The target is a bacterial bifunctional deaminase-reductase C-terminal domain-containing protein from Micrococcales.

Target sequence: MMLRRVVPVAGGELDIEHPDARRTLLDWYTPHSPEHVRLTLVSTLDGRAAGGDGTSESLTSSIDRMVLGVIRQHADVVLVGAETVRREGLRRPRRAALAIVTASGDLRGHRLSAAEGRTSPVIVLTTEAGAERAADAVPDSAIEALATGPDGRIPAAAILAALRSRGLVGIAAEGGPALAAQLLAADLVDELCLTVMPRLGGPDLPVLGDGAAPVTPLTARQLLVDDAGAQYGRWSLRP

Starting minibinder sequence: MTAEEIIKFLLKIFEKNLSNEEIKKLSEEKKKYSGLKNFSIKKKKGRVIFKKEGTGEAFWIPKKNIEFFKKALEKALKEK

The predicted pose of the binder on its target:
């Protein structure tokens, strides 16, 4: 199984079965800075965030999982919304911390129980109203209660400030769509790492959230294509 | 250094999963802490909660980290 880097031109190729494959992919995903915000998502060709079973797991592939793994290896923290935690049964990252944003503290259906060999910290960014519910749901988590804005959400800037004040400055935001939209609207994303699977259809769940968004030109820092036709883009949001 | 800064610094230590020896070194390098009086401190459901007075902002320390956090904070507060 080959993974070809088509941007930059003459960008090389990678045999996924080679013993050095992951090291090469890690190098290809070196962020511009140890301090960064990368939005990491998978979608169908028509921009949907979930497959037929309502999760992103039915969209992903072994190559996409390796890409996610190297992105996380460059990060200090994986940042997700509560709906992703509930919908996808997300587990703790191997090394990075996990930060969960939930104004309500509602984490029903989570699968964040300490797995053997996984001790990465879990941080819940919530509100005064949600803190007790979050504490009940994830007893071993650190919890920070934050103020909400007029829309009842924790402001994106406050989310990032809370992480950065903890020394968590390499940030891999993995969605869901509402958190992705919030971060983009606040102009807080440095790079979009989007996997596009060669599939159409699934639930009406836009990968970058609902609603109007300004037309935002992007620069292709890197484009990879695998033998199945999946695309793995690194898109800069910085001039 | 304010109490909020002290709390955030200690949370950084826990979030990075530093060894006890590394944490001891960092704690020994701290010289000044102030402002803890601006927080109410209580225990709830086995956690310690530092609530910033007059706001809805708070830090809930997980049970597993309480004893270390308490000792580190007490040491930091005594070294003015």
């Amino acid at each position: 199984m080959m993974l070809r880097r088509v941007v930059p031109v003459a960008g090389g190729e990678l045999d996924i079965e080679h013993p050095d494959a992951r090291r090469t992919l890690l190098d290809w995903y070196t962020p511009h800075s140890p301090e960064h915000v990368r939005l990491t998502l998978v979608s169908t060709l028509d921009g949907r965030a979930a497959g037929g079973d309502g999760t992103s797991e039915s969209l992903t592939s072994s190559i996409d999982r390796m890409v996610l793994g190297v992105i996380r290896q460059h990060a200090d923290v994986v940042l997700v919304g509560a709906e992703t935690v509930r919908r996808e049964g997300l587990r703790r990252p191997r090394r990075a911390a996990l930060a969960i944003v939930t104004a309500s503290g509602d984490l029903r259906g989570h699968r964040l129980s300490a797995a053997e060999g996984r001790t990465s910290p879990v941080i819940v960014l919530t509100t005064e109203a949600g803190a007790e519910r979050a504490a009940d749901a994830v007893p071993d988590s650190a919890i920070e209660a934050l103020a909400t804005g007029p829309d009842g959400r924790i402001p994106a800037a406050a989310i990032l400030a809370a992480l950065r004040s903890r020394g968590l400055v390499g940030i891999a935001a993995e969605g869901g769509p509402a958190l992705a939209a919030q971060l983009l609207a606040a102009d807080l994303v440095d790079e979009l790492c989007l996997t596009v699977m060669p599939r159409l259809g699934g639930p009406d769940l836009p990968v970058l959230g609902d609603g109007a968004a300004p037309v935002t030109p992007l620069t292709a820092r890197q484009l990879l294509v695998d033998d199945a036709g999946a695309q793995y883009g690194r898109w800069s949001l910085r001039p | 250094m304010t109490a909020e800064e002290i709390i955030k610094f200690l949370l950084k230590i826990f979030e990075k999963n530093l060894s006890n020896e590394e944490i001891k070194k960092l704690s020994e390098e701290k010289k000044k802490y102030s402002g803890l009086k601006n927080f109410s401190i209580k225990k709830k459901k086995g956690r310690v909660i530092f609530k910033k007075e007059g706001t809805g902002e708070a830090f809930w320390i997980p049970k597993k980290n309480i004893e270390f956090f308490k000792k580190a904070l007490e040491k930091a507060l005594k070294e003015k």

Every structure and binding effect here is a computer prediction, not a measurement.

Our first mutant carries K44M in the binder's first strand, where lysine forms a salt bridge with the target's E132. It ranks far worse than the starting design, our baseline. The binder has no reliable placement, perhaps because greasy methionine is a poor neighbor for a carboxylate.

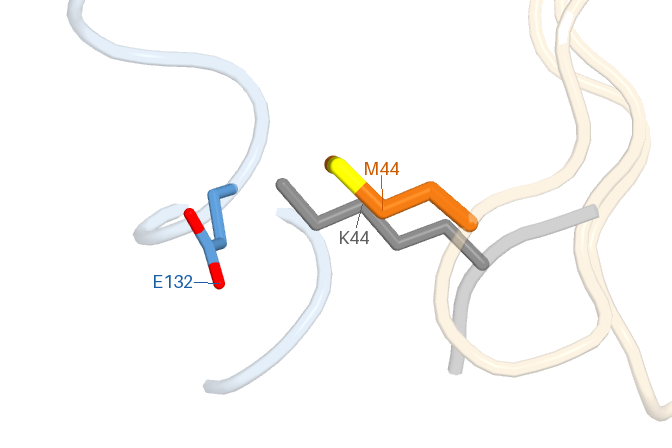
K44M near E132, with the old side chain gray, the new one orange and target residues blue. Only one of the repeated predictions is pictured each time, with dashes for its possible hydrogen bonds; the description keeps to bonds found in a majority of the models.

Next comes P62L, at a binder loop proline resting against target D140, S141 and A142. This one is expected to be a much stronger binder and becomes the baseline. Leucine keeps only the D140 contact, but the binder shifts, and its F68 now reaches target P121 and L168. Removing the rigid proline may let the binder settle into that hydrophobic patch.

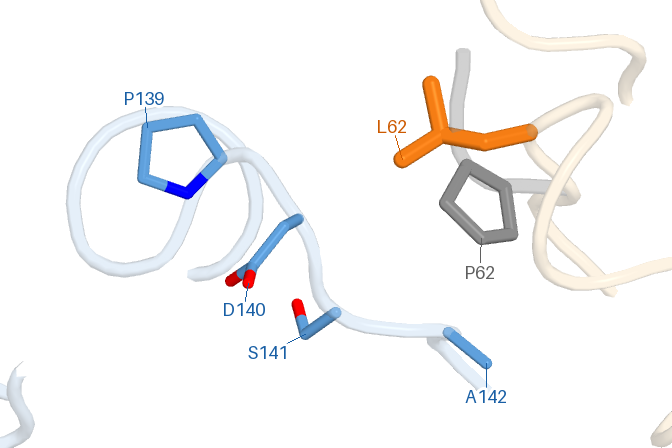
P62L beside target residues P139 through A142.

Now consider R47L+K71L. In the binder's second strand, R47 lies against target A135 and hydrogen-bonds to the backbone of P139 and S141, while K71, in its third helix, grazes target S165. The pair ranks far worse, with no dependable docking. Leucine cannot replace arginine's hydrogen bonds, a likely cause, though this mutant cannot separate the substitutions.

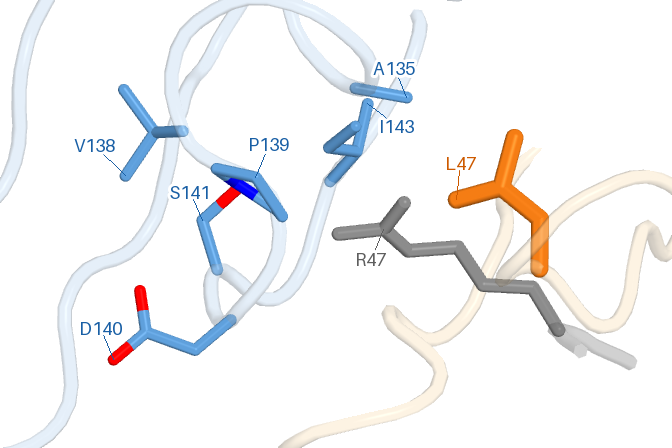
R47L, overlaid on the baseline pose, with target A135, P139 and S141.

E57S+W60Y alters the binder's third strand. E57 contacts target L146, while W60 covers target A131, E132, A135 and I143 and pairs with the I143 backbone. The ranking is essentially unchanged, so the baseline stays. Serine only brushes A145, and tyrosine keeps A131, I143 and the backbone pairing. New contacts from binder K51 to target E128, and binder F69 to target I143, may offset the losses.

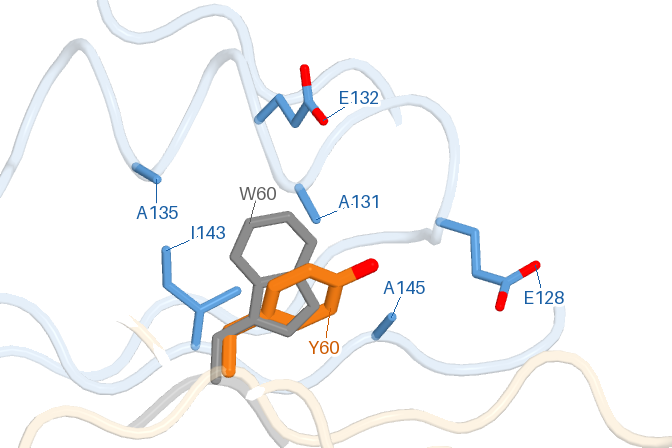
W60Y among target A131, E132, A135 and I143.

In L62K+F68W, we replace the leucine against target D140 and the third-helix phenylalanine nestled among target P121, I123, R166 and L168. The prediction is a much weaker binder, without a trustworthy pose. Tryptophan may be too bulky for the patch, or lysine may unsettle the loop.

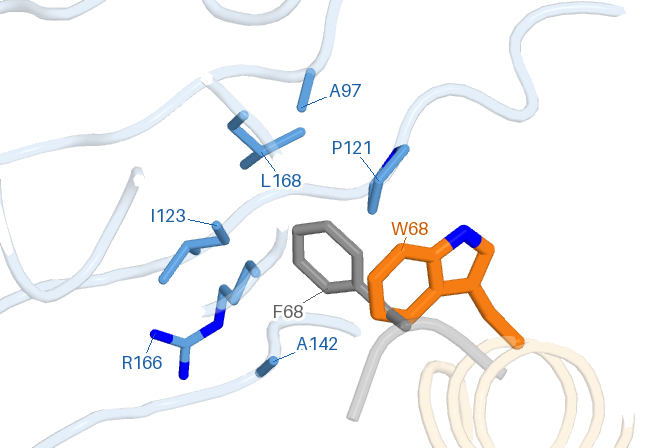
F68W, overlaid on the baseline pose, with target P121, I123, R166 and L168.

E57D+F68L shortens the acid beside target L146 and puts leucine on that same hydrophobic patch. It ranks far below the baseline, and its placement is uncertain. Leucine may lack the ring's reach and flat surface, although aspartate, a poor strand former, could also contribute.

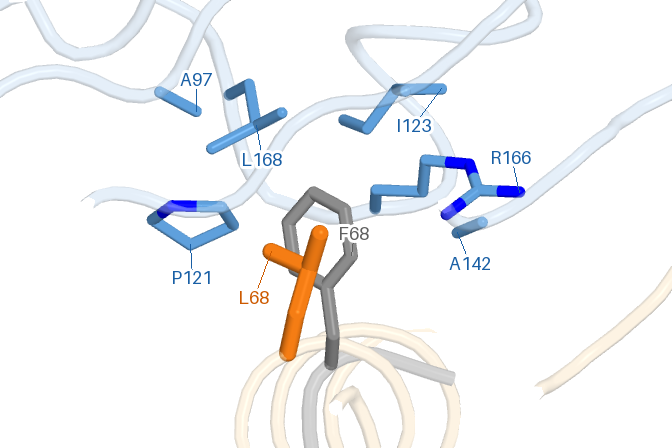
F68L facing target P121, I123, R166 and L168.

With L62Y+A72E, we return to the leucine touching target D140 and also change a helix alanine that lies against target R166 and makes a backbone hydrogen bond with S165. Much weaker binding is expected, and no convincing complex emerges. Either larger side chain could crowd a close approach.

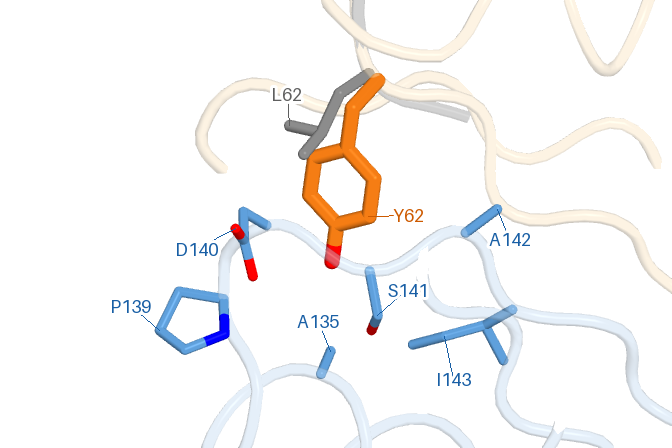
L62Y, overlaid on the baseline pose, near target D140, S141 and A142.

F59Y adds a hydroxyl to a third-strand ring that leans on target E144 and R166. The mutant ranks about level with the baseline and is not kept. Tyrosine holds the E144 contact and loses R166, suggesting that the latter matters little to this ring.

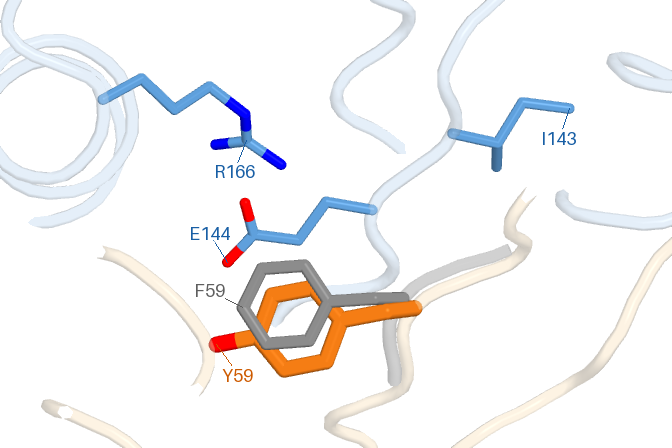
F59Y with target I143, E144 and R166.

K45G+K75I replaces a loop lysine salt-bridged to target E132 and a helix lysine that just reaches target S165. The ranking drops sharply, and the binder finds no definite position. Glycine removes a charge pair and loosens the loop, a plausible explanation, but isoleucine may share the blame.

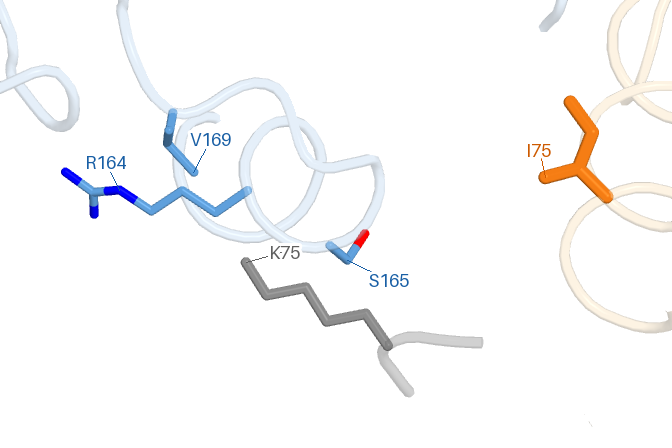
K75I, overlaid on the baseline pose, near target R164, S165 and V169.

E57K+L73I reverses the charge beside target L146 and swaps a helix leucine that has no regular target contact. We expect a stronger binder, and both substitutions enter the baseline. K57 only skims A145 and L146, and I73 makes no lasting contact, so the contacts do not explain the gain. A positive charge may suit this acidic region.

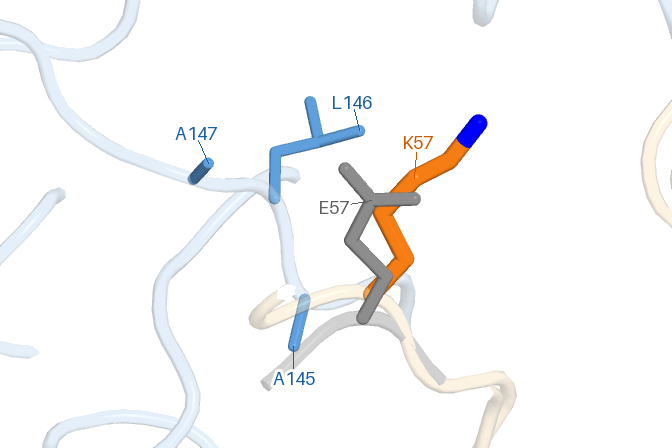
E57K alongside target A145, L146 and A147.

G35S+A76K changes a loop glycine and a helix alanine, neither in consistent contact with the target. This mutant ranks worse. S35 still makes no steady contact, and K76 merely grazes target E144. The cost may lie in the binder's own fold, since the interface offers no clear reason.

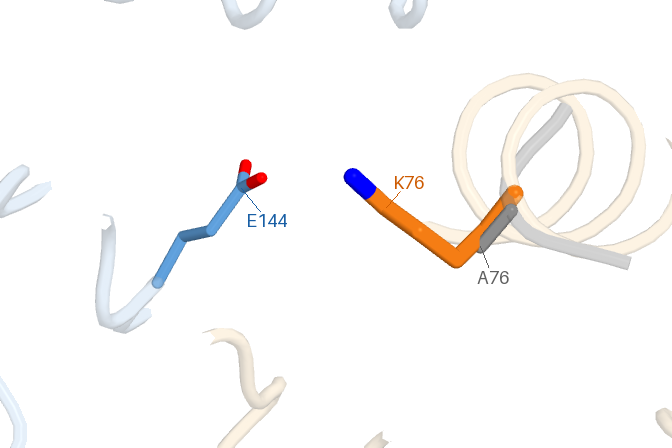
A76K near target E144.

In K44Q+F69L, we change the lysine paired with target E132 and a helix phenylalanine lying on target A142 and R166. The result is expected to be a weaker binder. Q44 hardly reaches E132, L69 hardly reaches R166, and the binder's F68 loses target I123, A142 and L168. Both charge pairing and packing appear to suffer.

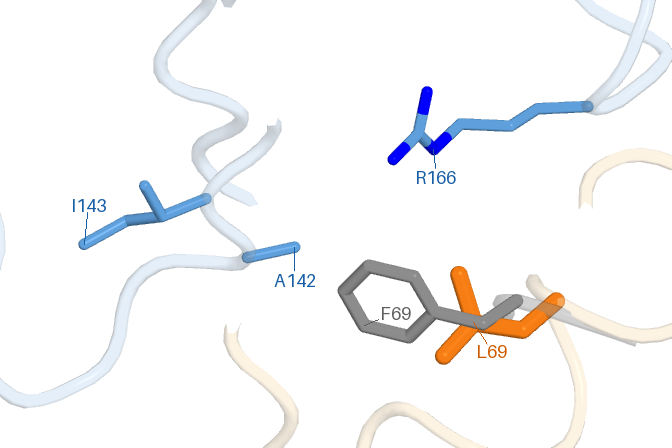
F69L, from the double mutant, with target A142, I143 and R166.

Now take F69L alone, replacing that ring on target A142 and R166. It too ranks worse. Leucine again only brushes R166, and binder F68 loses target A142. A flat ring at 69 probably helps seat its neighbor. This substitution could account for the previous decline, leaving the cost of K44Q unclear.

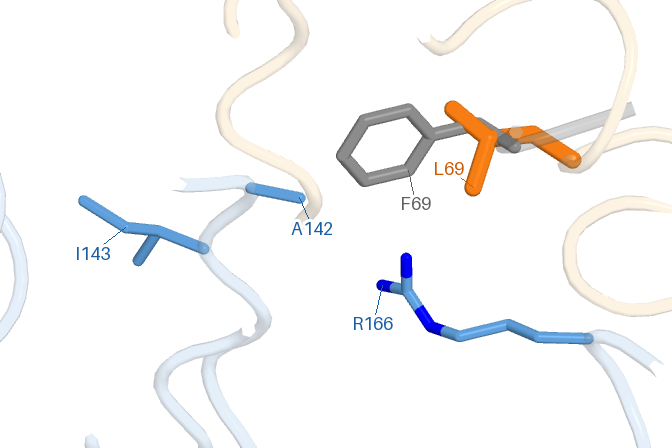
F69L alone, with target A142, I143 and R166.

Next is R47L by itself. In the current baseline, the arginine lies along target A135 and I143 and hydrogen-bonds to the backbone of V138, P139 and S141, as well as to the S141 side chain. A much weaker binder is expected, with no reliable pose. So this substitution is enough on its own, probably because it removes the hydrogen bonds anchoring the binder to the target loop.

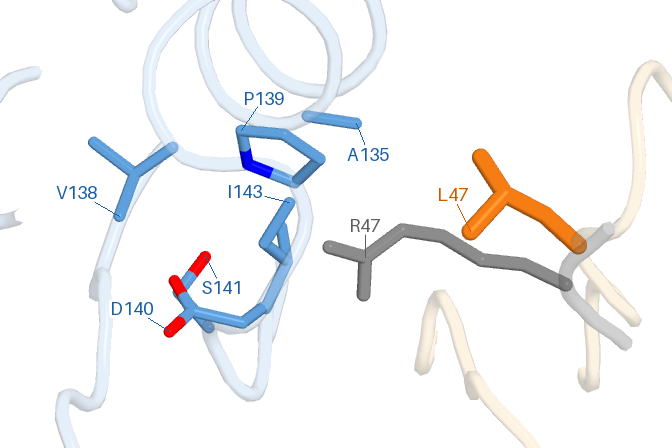
R47L with target A135, V138, P139, S141 and I143.

N65T+K75T changes a loop asparagine that hydrogen-bonds to the target's S141 backbone and touches A142, along with the lysine grazing target S165. It ranks far worse, and the docking becomes uncertain. Shorter, branched threonine may miss the asparagine's hydrogen bond, but it is also a poor helix former at 75.

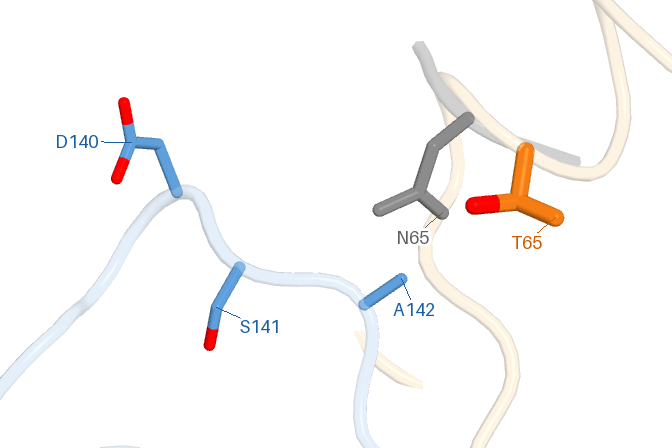
N65T, overlaid on the baseline pose, beside target D140, S141 and A142.

K57R+F69H replaces the lysine skimming target A145 and L146 and the ring on target A142 and R166. The pair ranks better and becomes the baseline. R57 forms a salt bridge with target E144, while H69 keeps the A142 contact and hydrogen-bonds to R166. Arginine's reach and histidine's flat but polar ring could each be helping.

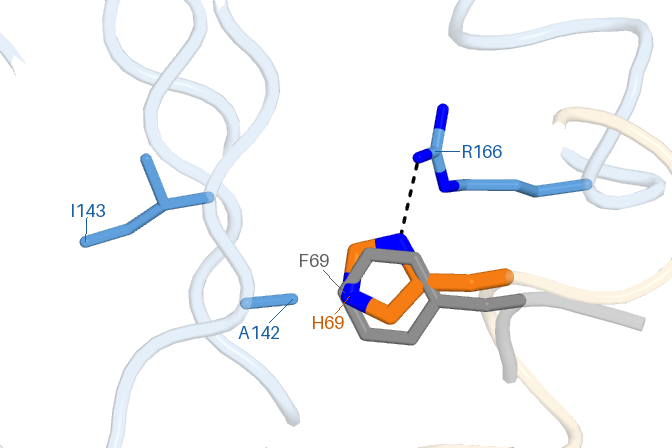
F69H with target A142, I143 and R166.

F59Y+F68H changes the ring on target E144 and the one set among target I123, A142, R166 and L168. This is expected to be a far weaker binder. Y59 keeps E144, but H68 gives up its predecessor's packing for a contact with P121 and a backbone-mediated hydrogen bond with R166. Since F59Y was neutral on an earlier baseline, the likelier problem is polar histidine on a hydrophobic patch.

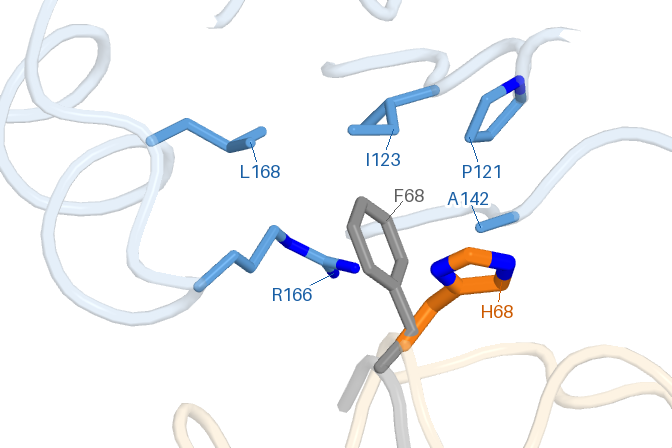
F68H among target P121, I123, A142, R166 and L168.

R57Y+A58L replaces the arginine paired with target E144 and the alanine whose backbone hydrogen-bonds to target A145. It ranks below the baseline. Y57 rests on L146, and L58 keeps the backbone bond while adding contacts with E128 and A145. The extra packing apparently fails to repay the lost salt bridge, though leucine may carry its own cost.

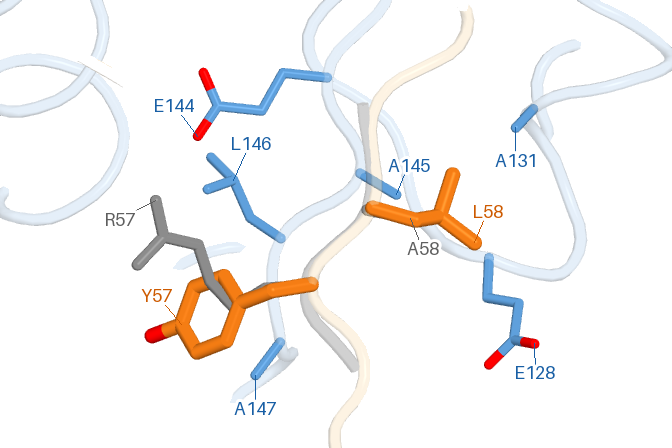
R57Y+A58L with target E128, E144, A145 and L146.

The best design overall is therefore the K57R+F69H mutant, which differs from the start by E57R+P62L+F69H+L73I. It ranks far better than the starting design, and its interface is predicted with confidence.

Final sequence: MTAEEIIKFLLKIFEKNLSNEEIKKLSEEKKKYSGLKNFSIKKKKGRVIFKKEGTGRAFWILKKNIEFHKKAIEKALKEK

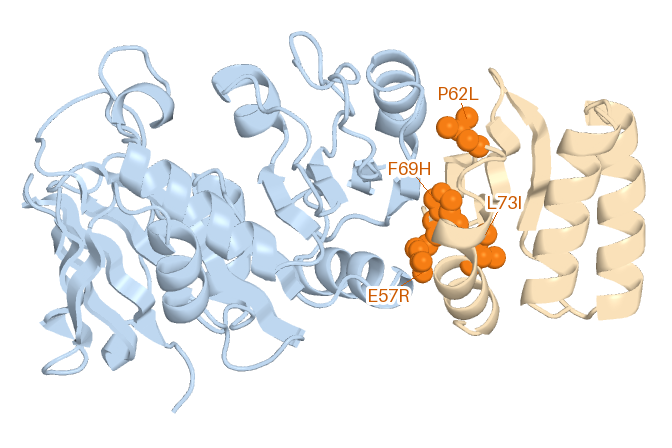
The final complex, with the target pale blue, the binder pale orange and side chains that differ from the start as orange spheres.

So what does this target want? The predictions favor a binder strand whose backbone pairs with target I143 and A145, through binder positions 60 and 58, with aromatic rings at 59 and 60. Around it they favor positive charges: binder K44 and K45 at target E132, K45 also at D136, K51 at E128, and R57 at E144. The binder's R47 appears to be a key anchor, hydrogen-bonding to target V138, P139 and S141.

In the binder's loop, leucine at 62 is clearly preferred to proline, and asparagine at 65 seems worth keeping. In its helix, the predictions favor phenylalanine at 68, against target I123, A142, R166 and L168, and a flat ring at 69, where histidine can also hydrogen-bond to R166.

The clearest things to avoid are methionine at 44 and leucine at 47 or 69. Changing F68, putting lysine or tyrosine at 62, or placing glycine at 45 also looks risky, although each of those predictions comes from a paired substitution.